# A nanobody against a STAS domain: a strand edge, a helix and a tail

The target, a STAS domain-containing protein from Actinomycetes: MSEPFPPPQAELCSVRRERQAVRLRGDIDLVNAAEIADRLVAEVEAGAWHLDLSEVDYCGVAGLRALLAACDALRARGGTLRLTCSPSVLRALEICELNRAGLELVAADPAGGEEAGW

The starting nanobody: QVQLVESGGGLVQTGDSLRLSCAASGRTDRILTMGWFRQAPGKERELVAAITTIGGSTYYADFAKGRFTISRDNAKNMLYLRMSSLKPEDTAVYYCAANNTTSGLDDPEKYKYWGQGTQVTVSS

Predicted starting complex, target first:
């Protein structure tokens, strides 16, 4: 498993389109959530249907709203948005008891070999 | 590793109610979906009902709608199936299942963890 990405800046959330997925890394909170929402909606409108949030360390309420904006954009086109979620994103979703049609959740595998079998 | 143990099956009469229970243990923090499946002799395993662990969304097979209720106690890691108005065609082995995704709720091949099953027999 390739672990390293380019070193992230501590205050950044990187967003990178990878084929039909968008990979996010870092923190999503009030200060960056609007920009992230706009970017994710644009990527969904350009054909993405999977958000890889396995490297998201923090996602506040504003971050959840950004994810829901992407979900709504894809649902309007008849699609289902897949979220591969870090433990912190799963926790945020659980606390908010989020129940939105058009979301498919996947629990991200932990680093290392615990889920190495396929 | 997740372990699932069903209980509550038995012999009942047409029209009776029955509640099945499933105790989950192990690495349950990554379980996003739990469900009940059933298999009658000579038939394929089929979904009865499923529930998501976040948000509590439920999905029911058509034969179960209005008669069966799936529920979950998150604190105790328990899954339940309350079955009412039972009919002889509900006779089957009932299985508890779990997975780490919310996709494919009705597809038994998508579920990673399975219990041993509990027999439900409904007589005329």
């Amino acid at each position: 498993m390739s672990e390293p990405f380019p070193p992230p800046q501590a205050e950044l959330c990187s967003v990178r389109r990878e084929r039909q997925a968008v990979r996010l890394r870092g923190d999503i909170d009030l200060v960056n959530a609007a920009e992230i929402a706009d970017r994710l909606v644009a990527e969904v409108e350009a054909g993405a249907w999977h958000l890889d949030l396995s490297e998201v360390d923090y996602c506040g309420v504003a971050g959840l709203r950004a994810l829901l904006a992407a979900c709504d954009a894809l649902r309007a086109r008849g699609g289902t948005l897949r979220l591969t979620c870090s433990p912190s994103v799963l926790r945020a979703l659980e606390i908010c008891e989020l129940n939105r049609a058009g979301l498919e959740l996947v629990a991200a595998d932990p680093a290392g070999g615990e889920e190495a079998g396929w | 590793q997740v372990q699932l143990v069903e209980s509550g099956g038995g012999l009942v009469q047409t029209g009776d109610s029955l509640r099945l229970s499933c105790a989950a243990s192990g690495r349950t923090d990554r379980i996003l979906t739990m469900g009940w499946f059933r298999q009658a002799p000579g038939k394929e395993r089929e979904l009865v009902a499923a529930i998501t662990t976040i948000g509590g969304s439920t999905y029911y097979a058509d034969f179960a709608k209005g008669r069966f209720t799936i529920s979950r106690d998150n604190a105790k890691n328990m899954l339940y199936l309350r079955m009412s108005s039972l009919k002889p065609e509900d006779t089957a082995v009932y299985y508890c299942a779990a997975n780490n995704t919310t996709s494919g709720l009705d597809d038994p091949e998508k579920y990673k963890y399975w219990g041993q099953g509990t027999q439900v027999t409904v007589s005329s």

The site spans a target helix (P87 to E94), a loop containing N99, a strand (L103 to A107) and an acidic C-terminal tail. Numbering runs sequentially along each chain and follows no antibody scheme. Every structure and every effect on binding described here is computed, not measured. Each variant is built on the template, the best design so far, and compared with it.

## The target's N99 loop and strand

The first variant changes S to I at position 57, S to G at 103 and P to A at 108. With these in place, the binder plausibly binds better, according to the prediction. In CDR2, I57 trades serine's hydrogen bond to target N99 for packing, while binder I54 gains contacts with target E97 and N99. In CDR3, G103 gives up a hydrogen bond to target E104, and position 108 has no steady contact before or after. Closer CDR2 packing may outweigh the lost bonds, though no edit is isolated. This variant becomes the template.

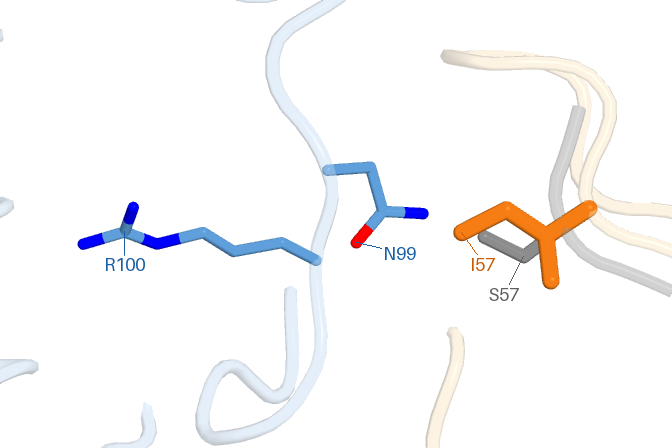
S to I at position 57 beside target N99 and R100, with the old side chain gray, the new one orange and target residues blue. Each close-up shows one of several predicted models, with close polar atoms joined by dashes; the text counts only contacts that most of the models share.

The short version for N to R at position 100, in CDR3: likely no change in predicted binding. The backbone hydrogen bond to target A107 persists, while the side chain shifts its bond from the backbone of target A107 to A108 and adds a salt bridge to D109. Exposed salt bridges often barely repay the cost of shedding water, which may apply here. The template stays.

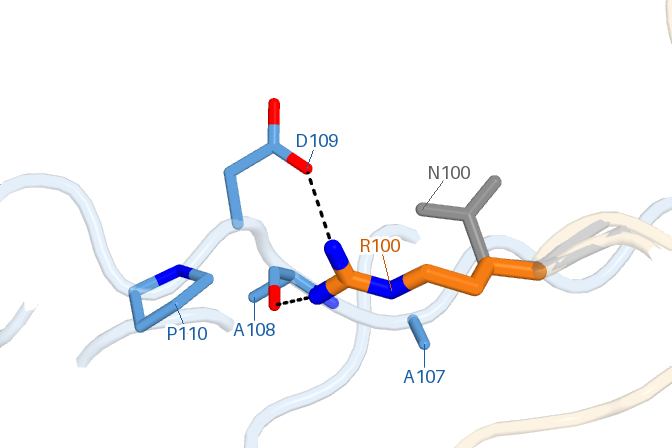
N to R at position 100, with target A107 to P110.

## The CDR loops along the helix and strand

Next come R to S at position 30, T to V at 52 and G to L at 55. This variant's predicted grip is far looser than the template's, and no reliable pose emerges. In the template, CDR1's R30 bonds to the backbone of target A107 and A108 and pairs with D109, a span too long for serine. Binder T52 and G55 only graze the target's N99 loop, but could matter for CDR2's shape. The three effects cannot be separated.

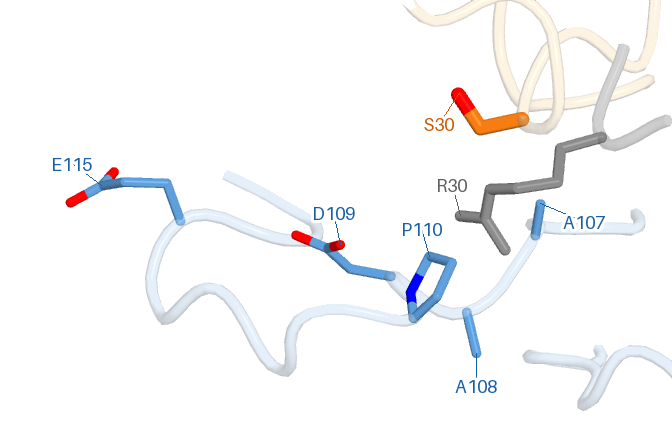
R to S at position 30, with target A107 to P110 and E115.

With T to S at position 52, T to F at 102 and G to N at 103, predicted binding is much weaker, and the nanobody cannot be placed with confidence. Binder T102 normally packs against target L105 and hydrogen-bonds to its backbone through both main chain and side chain. Phenylalanine lacks the hydroxyl for this, although the edits at the two lightly touching positions may contribute.

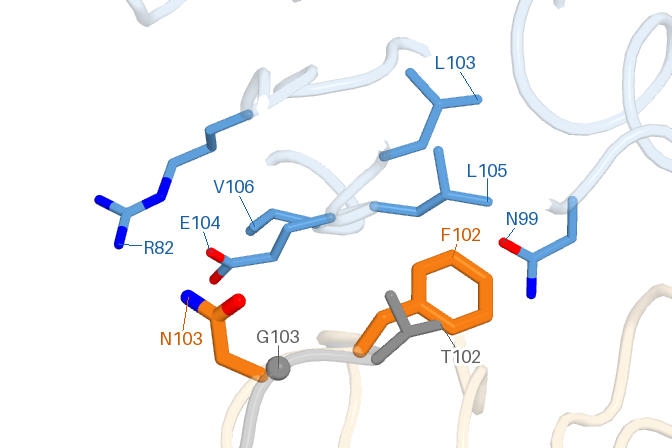
T to F at position 102 and G to N at 103, laid onto the template's pose near target L103 to V106.

A variant with L to F at position 32, T to K at 52 and I to M at 54 plausibly binds far worse in the model, which finds no convincing arrangement. Binder L32 normally nestles among target L90, L105, V106 and A107, while I54 lies against L93, E94, E97 and N99. Reshaping both hydrophobic contacts, with a new charge at 52, may spoil the fit.

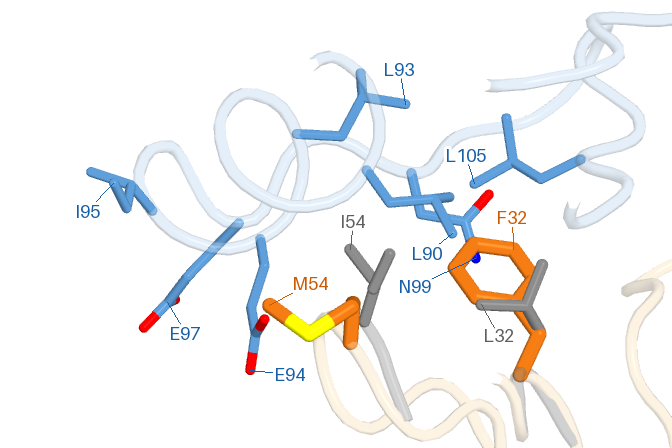
I to M at position 54 and L to F at 32, laid onto the template's pose near target L90, L93, E94 and L105.

For I to F at position 54, N to Y at 100 and T to L at 102, the short version is much poorer predicted binding. The pose becomes uncertain. Rings replace the side chains facing the target's helix and A107, and leucine removes the hydroxyl that bonds to target L105. Crowding or lost bonding could be responsible.

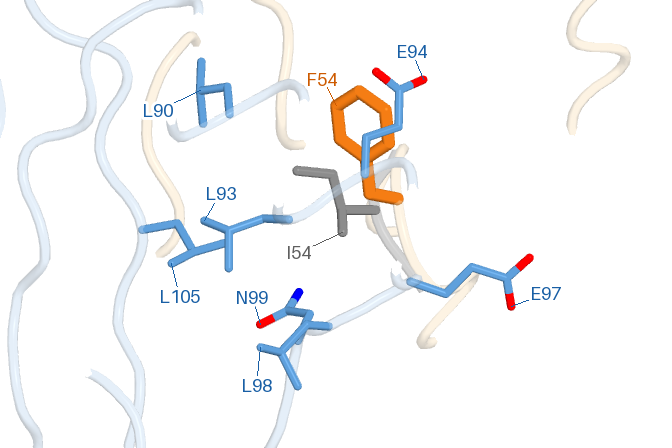
I to F at position 54, laid onto the template's pose near target L93, E94, E97 and N99.

With T to R at position 102 alone, the predicted grip is far looser. No dependable pose remains, so this single edit suffices to unsettle the interface. Threonine probably suits the strand edge because it is short enough to let the backbones pair while its hydroxyl adds a bond. Every replacement so far is larger and lacks that group.

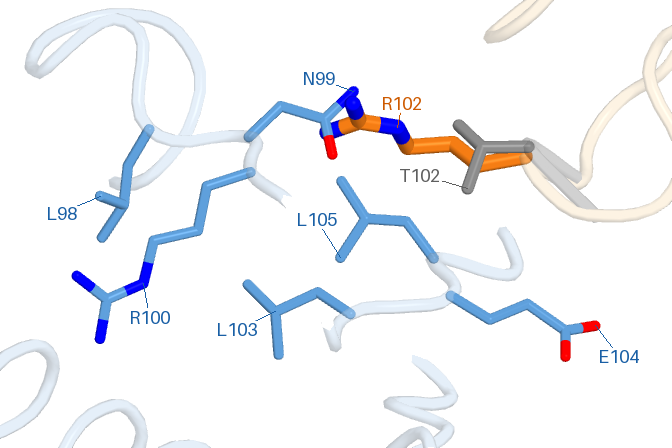
T to R at position 102, laid onto the template's pose near target N99 and L103 to L105.

## CDR1 and the acidic tail

With R to H at position 30, predicted binding is about the same as the template's. Histidine still rests on target A107 but loses arginine's backbone hydrogen bonds and its salt bridge to D109. Those polar contacts appear dispensable, though the edit is not kept.

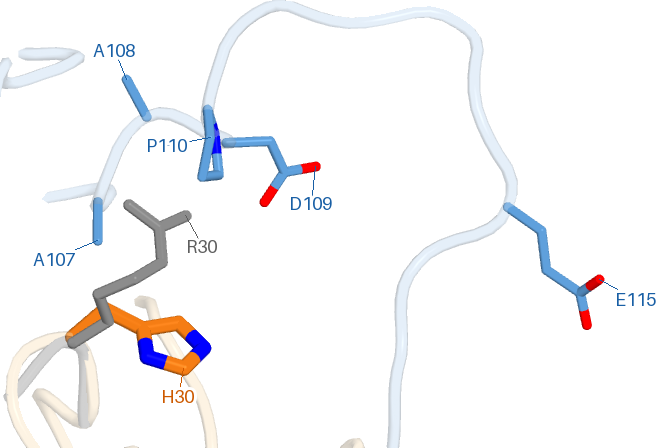
R to H at position 30, with target A107 to P110 and E115.

Changing R to S at position 27 plausibly leaves predicted binding as it is. The salt bridge to target E115 disappears, and serine makes no lasting contact. Charge pairing with the tail again seems to count for little, and the template stands.

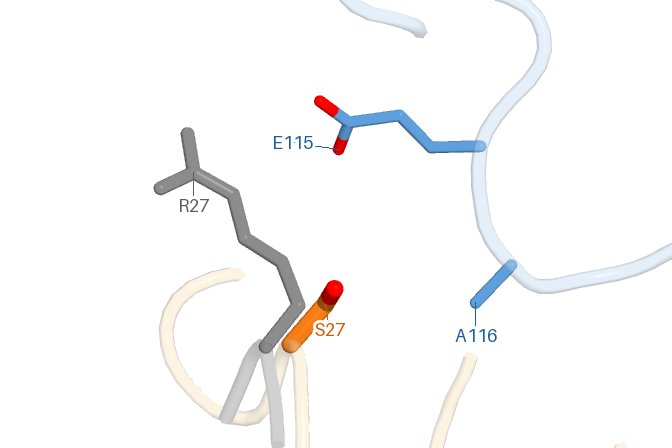
R to S at position 27, with target E115 and A116.

Another variant combines D to L at position 29, N to S at 99 and N to R at 100. The short version: likely better binding, as modelled. Where aspartate made no steady contact, L29 packs against target P87 and L90. Binder position 99 stays out of contact, and R100 bonds to the backbone of target A107 and A108. Since R100 alone changed little, the new hydrophobic contact is an attractive explanation, though S99 or the combination may matter. All three edits enter the template.

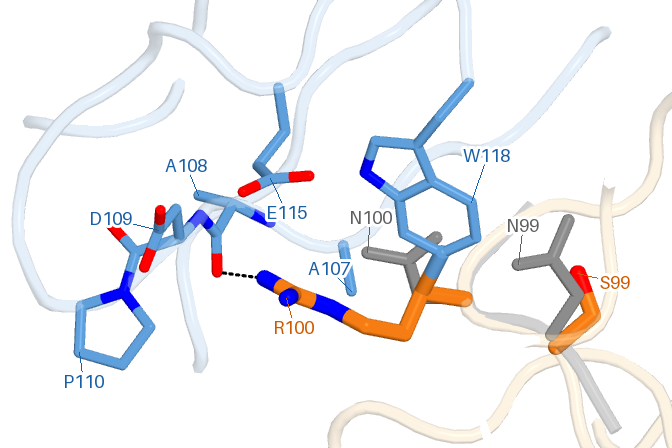
N to R at position 100 and N to S at 99, with target A107 to P110, E115 and W118.

## The hydrophobic patch and strand edge

With R to N at position 30, L to T at 32 and T to E at 102, the computed grip is far looser, and no trustworthy pose is found. Threonine offers less nonpolar surface than L32 to the patch around target L90, and glutamate brings a negative charge toward the target's strand backbone. Binder R30's packing on target A107 and P110 may suffer too.

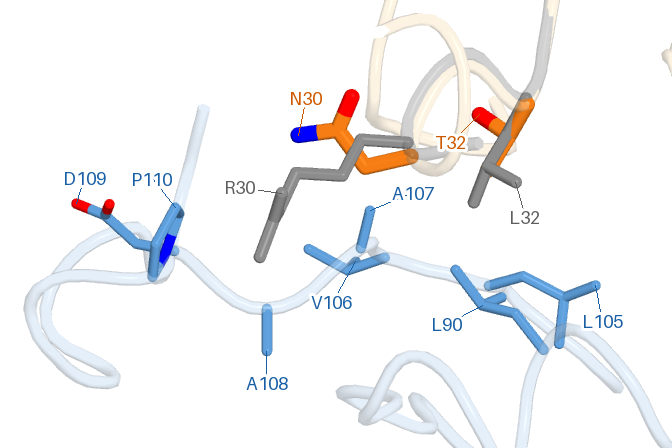
R to N at position 30 and L to T at 32, laid onto the template's pose near target L90 and L105 to P110.

With L to S at position 29, L to P at 32 and S to L at 99, predicted binding is much weaker. The model settles on no clear placement. Both CDR1 leucines that cover target L90 are gone, and proline may also distort the loop. Binder position 99 had no steady contact to lose.

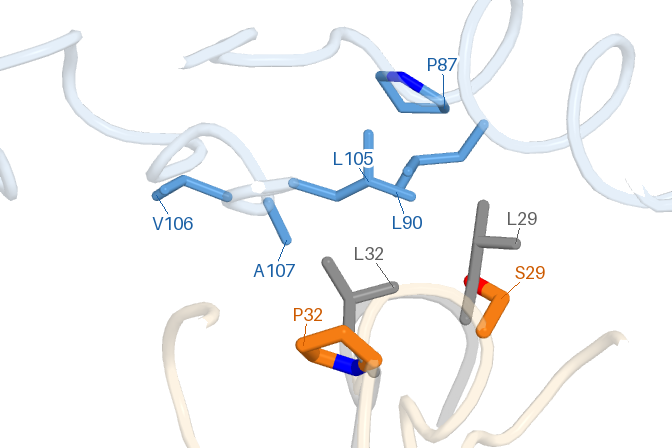
L to P at position 32 and L to S at 29, laid onto the template's pose near target P87, L90 and L105 to A107.

Given R to T at position 30, I to Y at 54 and T to I at 101, the binder is predicted to bind far worse. Its position is left in doubt. Binder T101 normally hydrogen-bonds to target E104 and the L105 backbone, which isoleucine's side chain cannot do. Tyrosine may also crowd the target helix, and the shorter residue at 30 may pack less well.

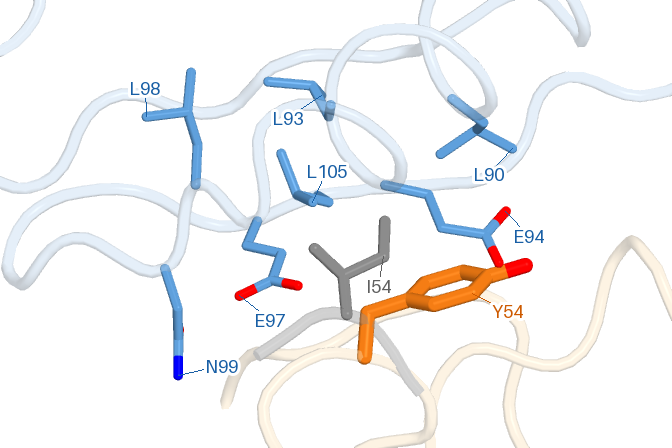
I to Y at position 54, with target L93, E94, E97 and N99.

The short version for R to Y at position 30, I to L at 54 and T to I at 101: much worse predicted binding. Here a pose survives. Y30 packs on target P87 and A107, and L54 keeps target L93 and E94 but loses E97 and N99. I101 touches target V106 in place of threonine's hydrogen bonds. The losses at 54 and 101 may explain the decline, which a new bond from binder G103 to target E104 does not offset.

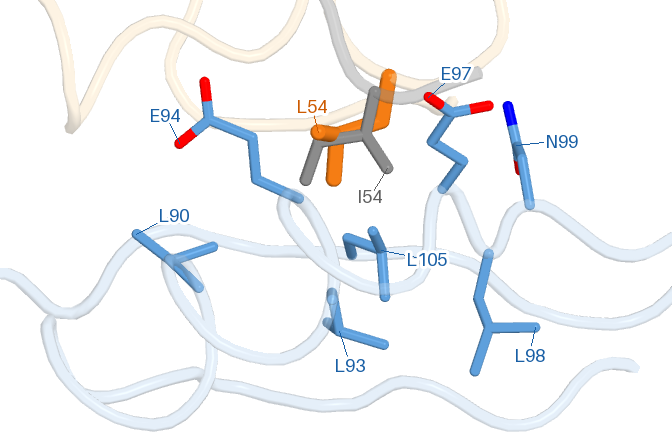
I to L at position 54, with target L93, E94, E97 and N99.

With I to V at position 57, R to A at 100 and T to F at 102, the predicted grip is far looser and the pose unresolved. Valine offers less surface to target N99, and alanine cannot make arginine's bond to target A108. The loss of T102 is a likely cause, given the lone edit there earlier.

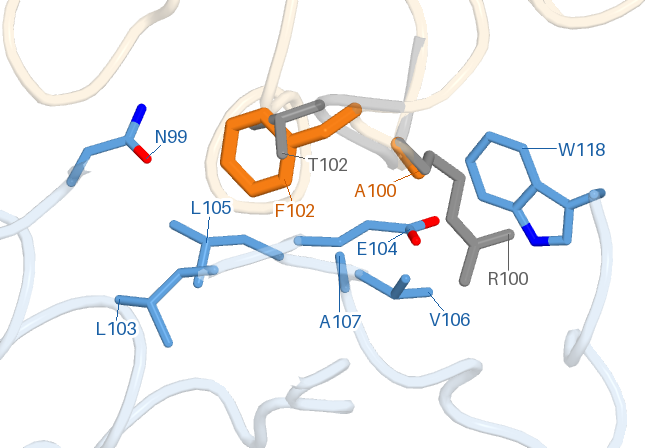
T to F at position 102 and R to A at 100, laid onto the template's pose near target L103 to A107.

With R to Q at position 100, T to I at 102 and G to F at 103, modelled binding is much weaker, again without a credible pose. Isoleucine keeps threonine's branching but not its hydroxyl, so branching alone may not satisfy target L105. The ring near target E104 and the shorter residue at 100 cloud that inference.

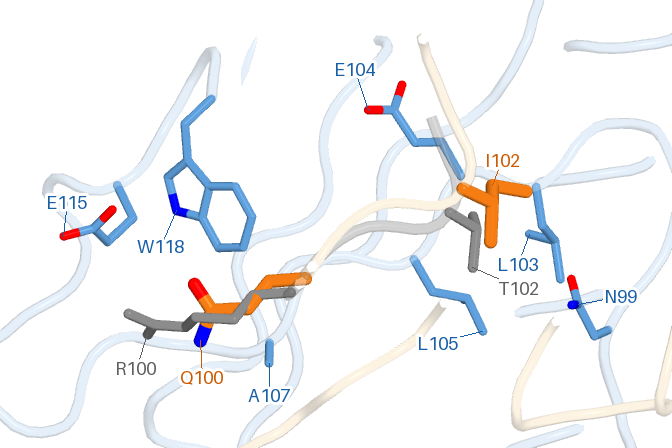
T to I at position 102 and R to Q at 100, laid onto the template's pose near target L103 to L105 and A107.

## CDR3 and the target's C terminus

With L to M at binder position 105, the nanobody plausibly binds better in the prediction. Neither side chain touches the target steadily. Elsewhere, framework V2 gains target W118, L29 reaches target P110, and R30 moves from target A107 and P110 to L90. The effect seems indirect, and the contacts do not reveal its cause. The edit is kept.

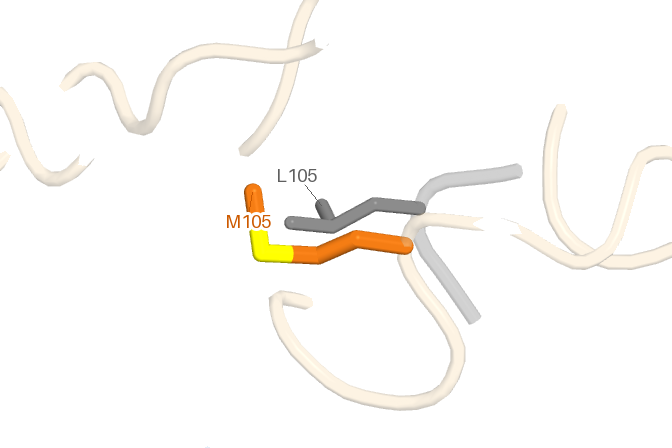
L to M at binder position 105, with no target residue close enough to be drawn.

## The interface as a whole

That variant is the best overall, with a confidently modelled interface and far better predicted binding than the start. It carries L29, I57, S99, R100, G103, M105 and A108.

Its sequence: QVQLVESGGGLVQTGDSLRLSCAASGRTLRILTMGWFRQAPGKERELVAAITTIGGITYYADFAKGRFTISRDNAKNMLYLRMSSLKPEDTAVYYCAASRTTGGMDDAEKYKYWGQGTQVTVSS

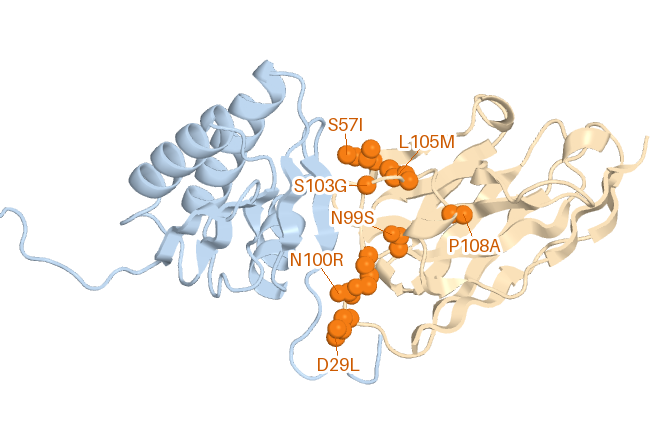
The final complex, with the target pale blue, the binder pale orange and side chains that differ from the start as orange spheres.

The predictions favor a binder that pairs with the target's strand through positions 100 to 102, with short hydroxyl-bearing threonines at 101 and, most clearly, 102. Position 100 accepts asparagine or arginine. They also favor aliphatic packing: L32 on the patch around target L90, L29 nearby, I54 on the helix and I57 against target N99. Binder V2, A24 and N77 meet target W118, though their contribution is untested.

The salt bridges from binder positions 27 and 30 appear optional. Larger residues at 102 are best avoided. Replacing L32, T52, I54 or T101 also looks risky, although that evidence comes only from combined edits.